Client: A lone lysine stands out in a mostly helical site otherwise made of acidic, polar and nonpolar residues. It belongs to my target, a DUF3243 domain-containing protein from Dialister.

The target sequence is: MTKIEQLKAELIRLTVEKGYPEELGTLMAAQLGTEYAMNRMVSYLSHVTPGSAEEMVDEMLAICDDRNFFMEKKKAEHYQQKYNQMLWDAKNN

My starting nanobody, numbered sequentially rather than by an antibody scheme, is: QVQLQESGGGLVQAGGSLRLSCAASGSISSTSVTTWYRQAPGKQREWVATMLKDGQTAYASSVEGRFTLSRDNAKNTVYLQMNSLKPEDTAVYYCNLLKDDVNYWGQGTQVTVSS

Predicted structure:
């Protein structure tokens, strides 16, 4: 089982453990897309019990937006491309 | 594989109603999850509502009681009925379909609510 498959399974497990439908976990994993982004979401659900599906999905969207925002800011701000790629790969969604 | 077409957006006065459609080119059914998102210019993308495979629905608190999801499997279409519209509902609305662990996106449809 690959690392990304392990993280997807853990994300889904945590989603159900927190009282939310399995399919929301699958939706979030697909949106997050990368090991880094999924790790962030797994960490969030390991330490936080969202009070609603909305709160949970909003955190997932924030993780996705950080990846996109970070990549665009790095391009515009003349950061080292290698550093940007490393961070992007780690956070990828 | 699957292509989505949103429609039904437009200009409406506050308190009005619109019905958005998300039509899929391939079969949609109890094997897929449909989600509506929206995004106003300069703002973050916001989750609106999700219909799960079994037809269970969940809504953002800002739209609950006003927006209703429904599905017509024969037409491969999911609907978002939007009632009691407010200016803050103004956004481009996007349909997302999750099928076989793959996300499909539509192009978006503009909804503008004037006071």
């Amino acid at each position: 089982m690959t690392k990304i498959e392990q993280l997807k399974a853990e994300l889904i497990r945590l989603t159900v453990e927190k009282g939310y439908p399995e399919e929301l976990g699958t939706l979030m994993a697909a949106q997050l897309g990368t090991e880094y982004a999924m790790n962030r979401m797994v960490s969030y659900l390991s330490h936080v019990t969202p009070g609603s599906a909305e709160e949970m999905v909003d955190e997932m969207l924030a993780i996705c937006d950080d990846r996109n925002f970070f990549m665009e800011k790095k391009k515009a701000e003349h950061y080292q491309q290698k550093y940007n790629q490393m961070l992007w790969d780690a956070k990828n969604n | 594989q699957v292509q989505l077409q949103e429609s039904g957006g437009g200009l409406v006065q506050a308190g009005g109603s619109l019905r958005l459609s998300c039509a899929a080119s391939g079969s949609i059914s109890s094997t897929s999850v449909t989600t509506w998102y929206r995004q106003a210019p300069g703002k973050q993308r916001e989750w609106v509502a999700t219909m799960l495979k079994d037809g269970q629905t969940a809504y953002a608190s800002s739209v609950e009681g006003r927006f209703t999801l429904s599905r017509d499997n024969a037409k491969n279409t999911v609907y978002l009925q939007m009632n009691s519209l407010k200016p803050e509902d103004t956004a481009v609305y996007y349909c997302n379909l999750l099928k076989d662990d793959v996300n499909y996106w539509g192009q978006g449809t503009q909804v503008t609510v004037s006071s």

How do they meet?

Consultant: The structures and binding effects are all computed, not measured, and could be mistaken. That lysine, target K8, forms a salt bridge with D101 in the binder's CDR3. In the same loop, L98 rests on target T26 and L27, and N103 hydrogen bonds to target Q31 and the A30 backbone. From CDR2, L52 lies against target P21 and E23, and K53 also touches E23. The framework takes part too: Y37 meets target L61, W105 meets target Q31, W47 covers target E54 and V57, and S61 hydrogen bonds to E54.

Client: Would T50S/D101Y hurt how this binder sticks to the target?

Consultant: Yes, it's predicted to hurt, so the start remains the reference, our best design so far. Binder T50 only grazes target L24 and L27, while D101 pairs with target K8. The variant has no reliable placement. Losing the charge pair is a plausible cause, but this round cannot separate the mutations.

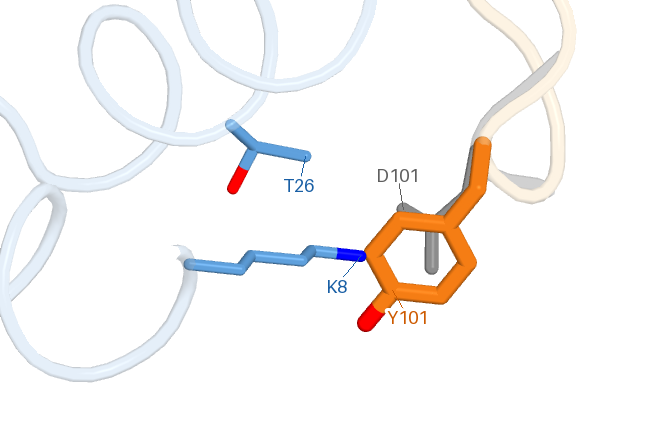
D101Y laid onto the earlier pose, with the old side chain gray, the new one orange, and target K8 and T26 blue. In every panel, a dashed line is a polar contact in that particular model; some don't hold up in repeat predictions, and the text doesn't count them.

Client: Would L52K tighten or loosen the grip?

Consultant: Loosen it, by prediction. The leucine lies against target P21 and E23, and with lysine the binding geometry becomes uncertain. A positive charge near E23 may look attractive, but a proline ring probably suits a nonpolar neighbour better.

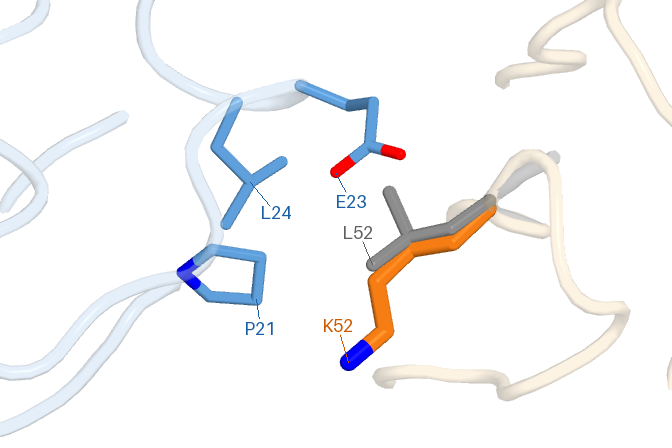
L52K laid onto the earlier pose beside target P21, E23 and L24.

Client: Suppose D54S were present. Would this be a poorer binder?

Consultant: No, it should be about as good as before. Neither residue at this CDR2 position keeps a steady contact with the target. Framework Q44 picks up a contact with target D65, without evident benefit, and the mutation is not kept.

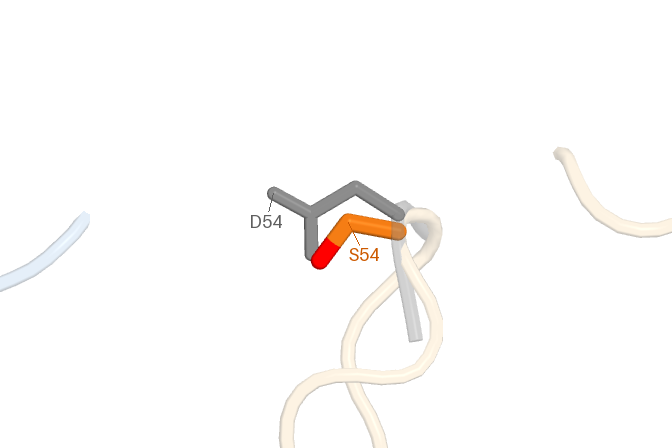
D54S, with no target residue near enough to draw.

Client: Does D101L disrupt association with the target?

Consultant: Yes, association is predicted to suffer. Leucine is branched like aspartate but has no charge to offer target K8, and no dependable pose emerges. Because this mutation stands alone, it points more directly to the value of the salt bridge.

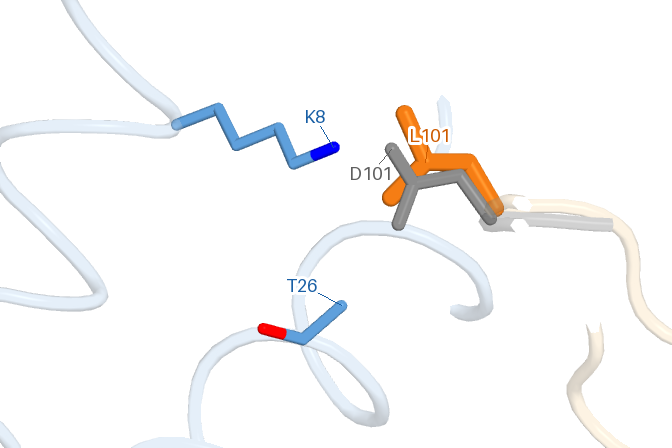
D101L laid onto the earlier pose beside target K8 and T26.

Client: Is S32Y expected to increase affinity?

Consultant: Yes, an increase is expected, and this becomes the reference. Neither serine nor tyrosine at this CDR1 position touches the target consistently. Elsewhere, binder E46 is no longer close to target E54, which may ease repulsion between the acids, but the local contacts don't explain the gain.

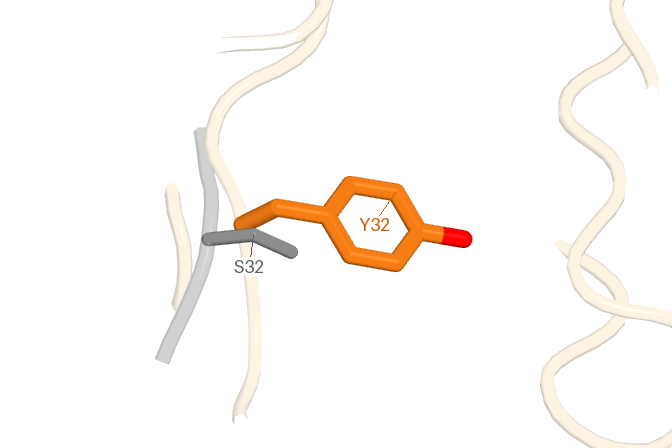
S32Y, with no target residue near enough to draw.

Client: Is the D101W variant predicted to be the better binder here?

Consultant: No, predicted worse. Tryptophan spreads across target K8, I12, T26, A29 and A30, but gives up the salt bridge. The broader contact apparently fails to repay the loss of the charge pair.

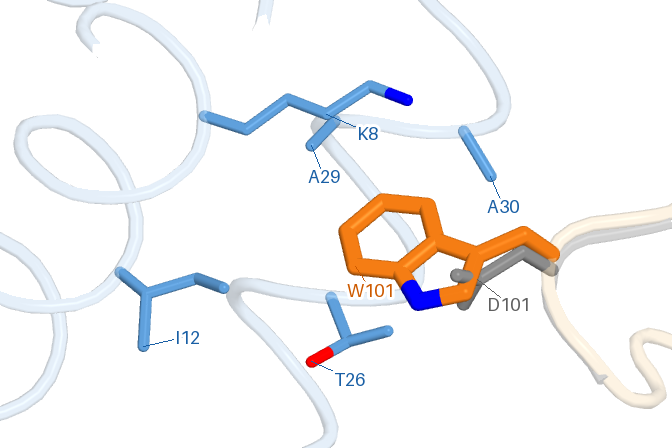
D101W with target K8, I12, T26, A29 and A30, the old binder laid onto the new pose.

Client: Would K53R hurt how the binder sticks?

Consultant: No, the prediction is for no real effect. Lysine rests against target E23, and arginine keeps that contact while adding a salt bridge and a backbone hydrogen bond. The cost of desolvating and ordering a long charged side chain may cancel the gain. The reference keeps K53.

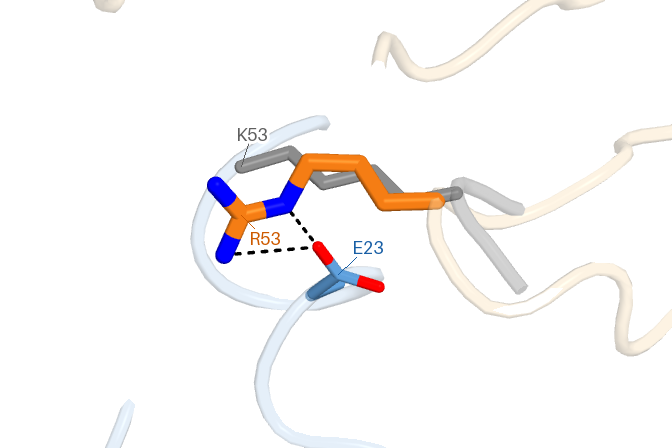
K53R beside target E23.

Client: Would D101I tighten or loosen the grip?

Consultant: Loosen it, and the predicted loss is large. Isoleucine cannot form the bridge to target K8, and the variant can't be placed with confidence. Branching next to the backbone might also strain CDR3, though that is conjecture.

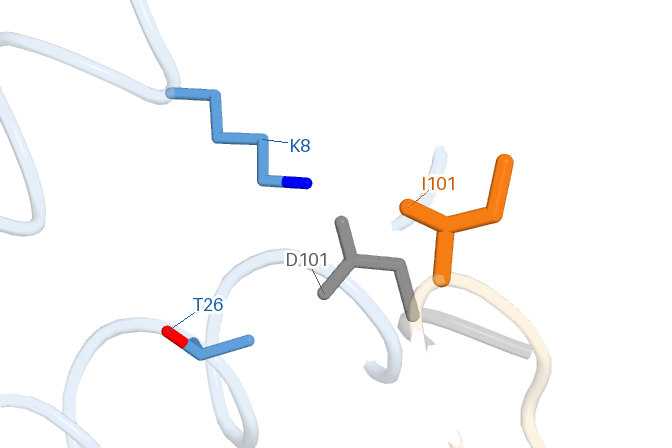
D101I laid onto the earlier pose beside target K8 and T26.

Client: Suppose L52G/Y59H were present. Would the binder be poorer?

Consultant: Yes, a poorer one is predicted. The binder shifts, and G52 merely brushes target L27 and Q31, whereas leucine sits on P21 and E23. Binder V33 and K53 lose target E23 and N103 loses its packing against target A30, although W47 gains target A53. Position 59 has no steady contact either way. I suspect the missing leucine, but the mutations aren't separated.

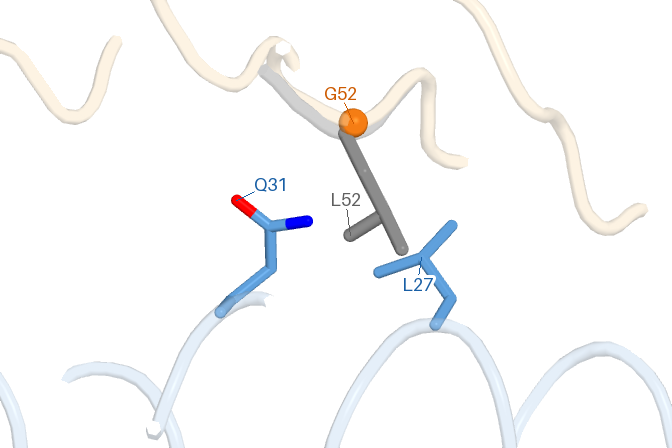
L52G with target L27 and Q31, the old binder laid onto the new pose.

Client: Does L52R disrupt association?

Consultant: Yes, the computed association is badly disrupted. Leucine's fit against target P21 and E23 gives way to no trustworthy arrangement. Together with L52K, this suggests that a long positive side chain is a poor substitute here, even beside an acid.

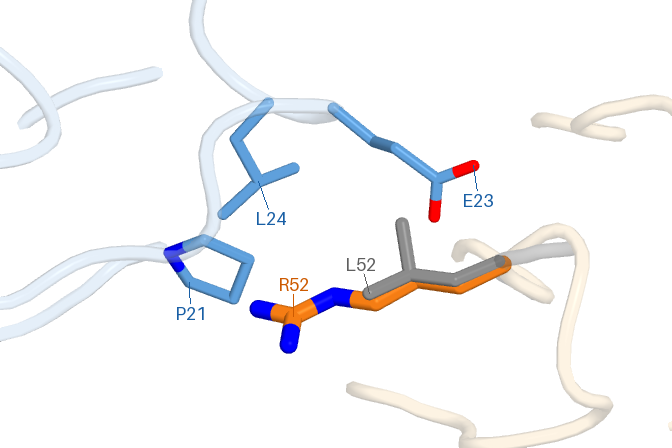
L52R laid onto the earlier pose beside target P21, E23 and L24.

Client: Is D101E expected to increase affinity?

Consultant: No; no real change is expected. Glutamate is one methylene longer and still forms the bridge to target K8. Set against the uncharged replacements, it suggests that charge matters more than exact reach. D101 stays in the reference.

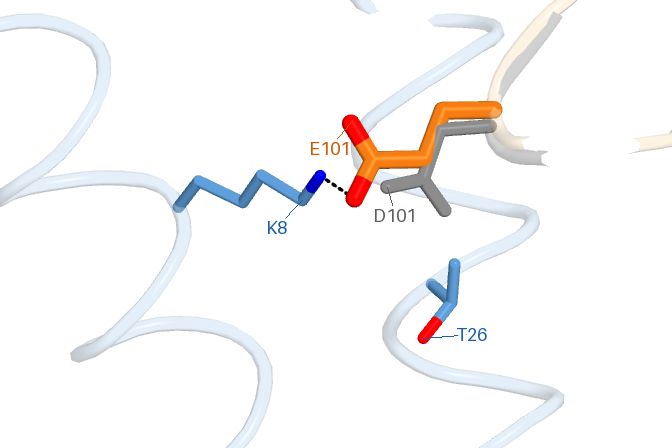
D101E beside target K8 and T26.

Client: Is the V33I variant predicted to be the better binder?

Consultant: Yes, predicted better, and it is carried forward. Both residues at this CDR1 position lean on target E23, and binder L98 now also reaches target A30. A glutamate has a nonpolar stem, and isoleucine's extra carbon may fit against it more snugly.

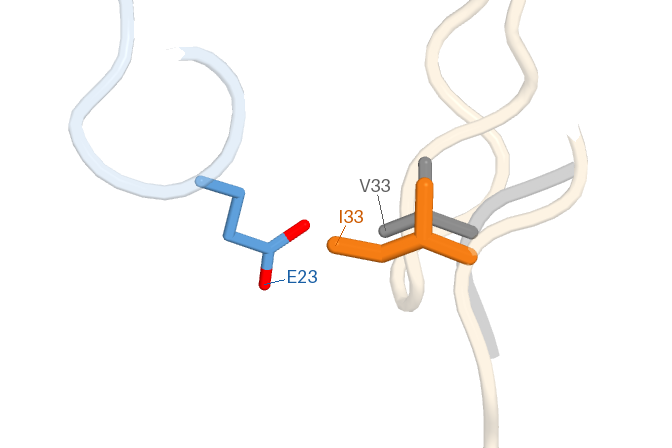
V33I beside target E23.

Client: Would L98M/D101N hurt how the binder sticks?

Consultant: Yes, it's predicted to hurt a great deal. In the reference, L98 sits on target T26 and A30 and D101 pairs with target K8; the variant finds no convincing pose. Asparagine keeps aspartate's shape without its charge, while methionine trades a branched side chain for a flexible one. Either or both could be responsible.

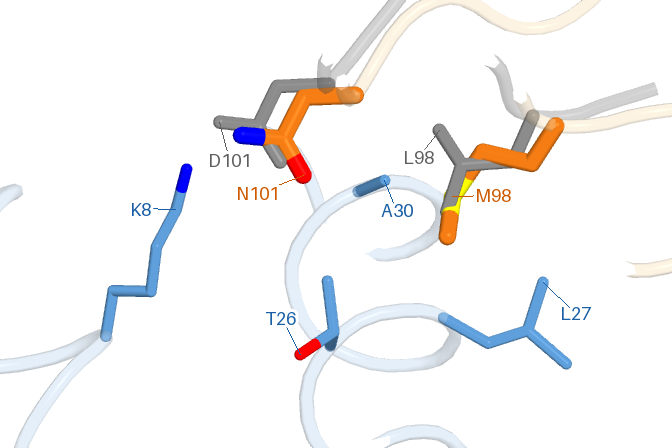
L98M/D101N beside target K8, T26, L27 and A30.

Client: Would K53S tighten or loosen the grip?

Consultant: Tighten it, as modelled, so S53 joins the reference. By this round, K53 already has a backbone hydrogen bond to target E23 and rests against it. Serine keeps that bond and replaces the packing with a side-chain hydrogen bond. A short hydroxyl probably engages the carboxylate with little loss of freedom, which could be why it helps where arginine doesn't.

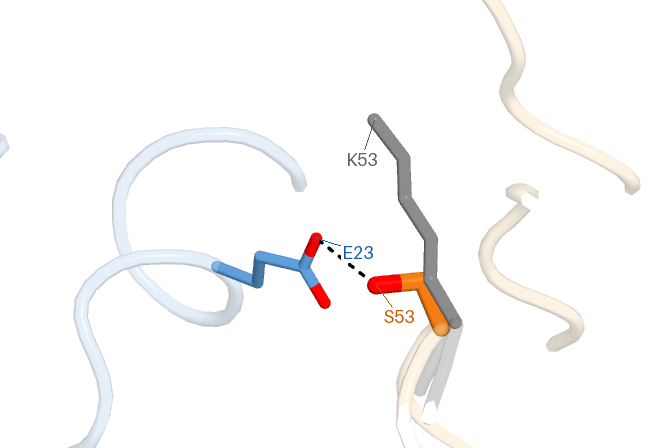
K53S beside target E23.

Client: Suppose I33Y were present. Would the binder be poorer?

Consultant: Yes, it is predicted to be far poorer. Isoleucine fits against target E23, whereas the tyrosine variant has no well-defined placement. The ring may be too bulky for that space.

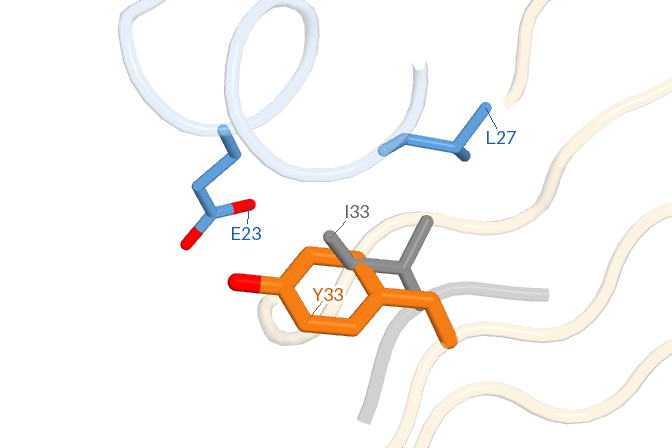
I33Y beside target E23 and L27.

Client: Does L98I disrupt association?

Consultant: No, the modelled association is essentially unaffected. Isoleucine keeps target L27 and A30 but lets go of T26. Meanwhile, binder I33 reaches T26 and binder N96 hydrogen bonds to target Q31. It looks like an even trade, and the reference keeps L98.

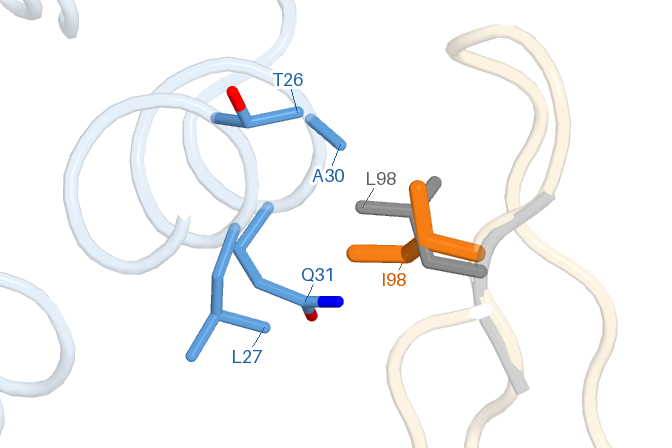
L98I beside target T26, L27, A30 and Q31.

Client: Is A58L/K99Q expected to increase affinity?

Consultant: Yes, an increase is expected, and both mutations are kept. In CDR2, alanine has no steady contact, but leucine reaches target L24, pairing two hydrophobic side chains. Neither residue at binder position 99 engages the target consistently. The leucine contact is the more visible explanation, though this round doesn't isolate it.

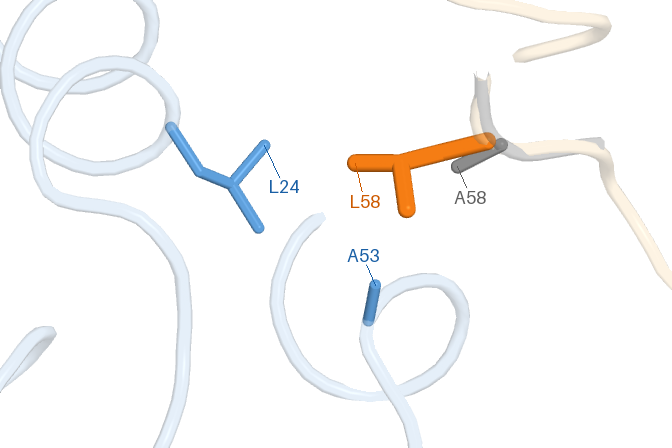
A58L beside target L24 and A53.

Client: Is the I33F variant predicted to be the better binder?

Consultant: No, predicted far worse. Phenylalanine keeps target E23 and adds T26 and L27, yet binder D54 ends up near the like-charged E23, and binder Q44 loses target D65. Since tyrosine also fares badly, aromatic bulk here probably upsets how the rest of the binder sits.

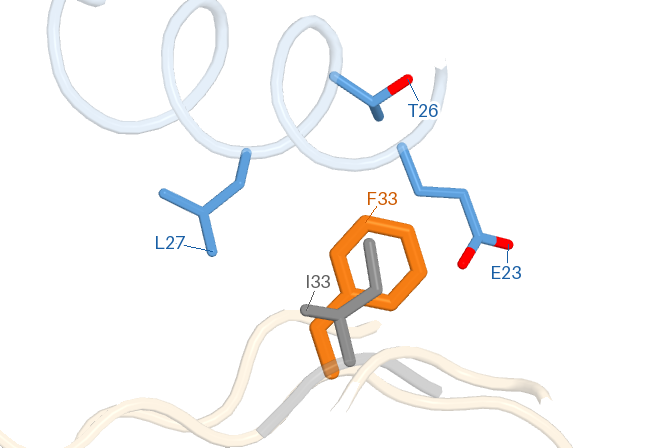
I33F beside target E23, T26 and L27.

Client: Which design comes out best overall?

Consultant: The one carrying S32Y/V33I/K53S/A58L/K99Q. It is predicted to bind far better than the start, and its interface is modelled with confidence.

Its sequence is: QVQLQESGGGLVQAGGSLRLSCAASGSISSTYITTWYRQAPGKQREWVATMLSDGQTLYASSVEGRFTLSRDNAKNTVYLQMNSLKPEDTAVYYCNLLQDDVNYWGQGTQVTVSS

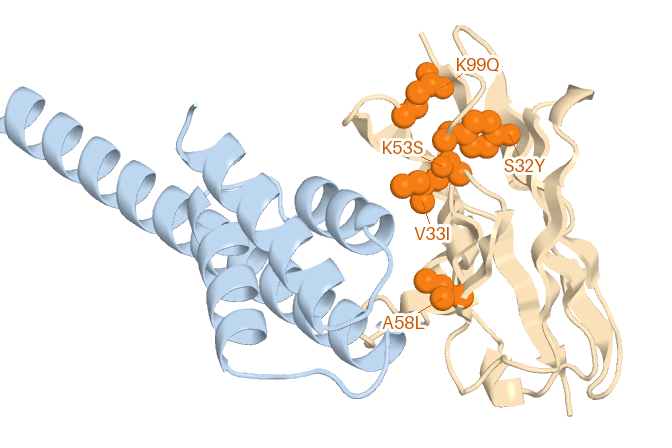
The whole final complex, with the target pale blue, the binder pale orange, and side chains that differ from the start as orange spheres.

Client: So what does this target want from a binder?

Consultant: The predictions favor an acid at binder position 101, either aspartate or glutamate, facing target K8. Around target P21 and E23, they favor moderately sized aliphatic residues, I33 and L52, with a small hydrogen bond donor, S53. Leucine or isoleucine at binder position 98 suits target L27 and A30. Binder L58 against target L24 is favored in combination with Q99, and binder Y32 helps without a direct contact.

The rest of the modelled interface is never varied, so its preferences are untested: binder N103 and W105 at target Q31, binder W47 and S61 at target E54, binder Y37 at target L61, and binder Q44 at target D65.

The predictions argue against removing the charge at binder position 101, putting lysine or arginine at 52, or fitting an aromatic ring at 33. At these positions, suitable size and charge count for more than touching additional target residues.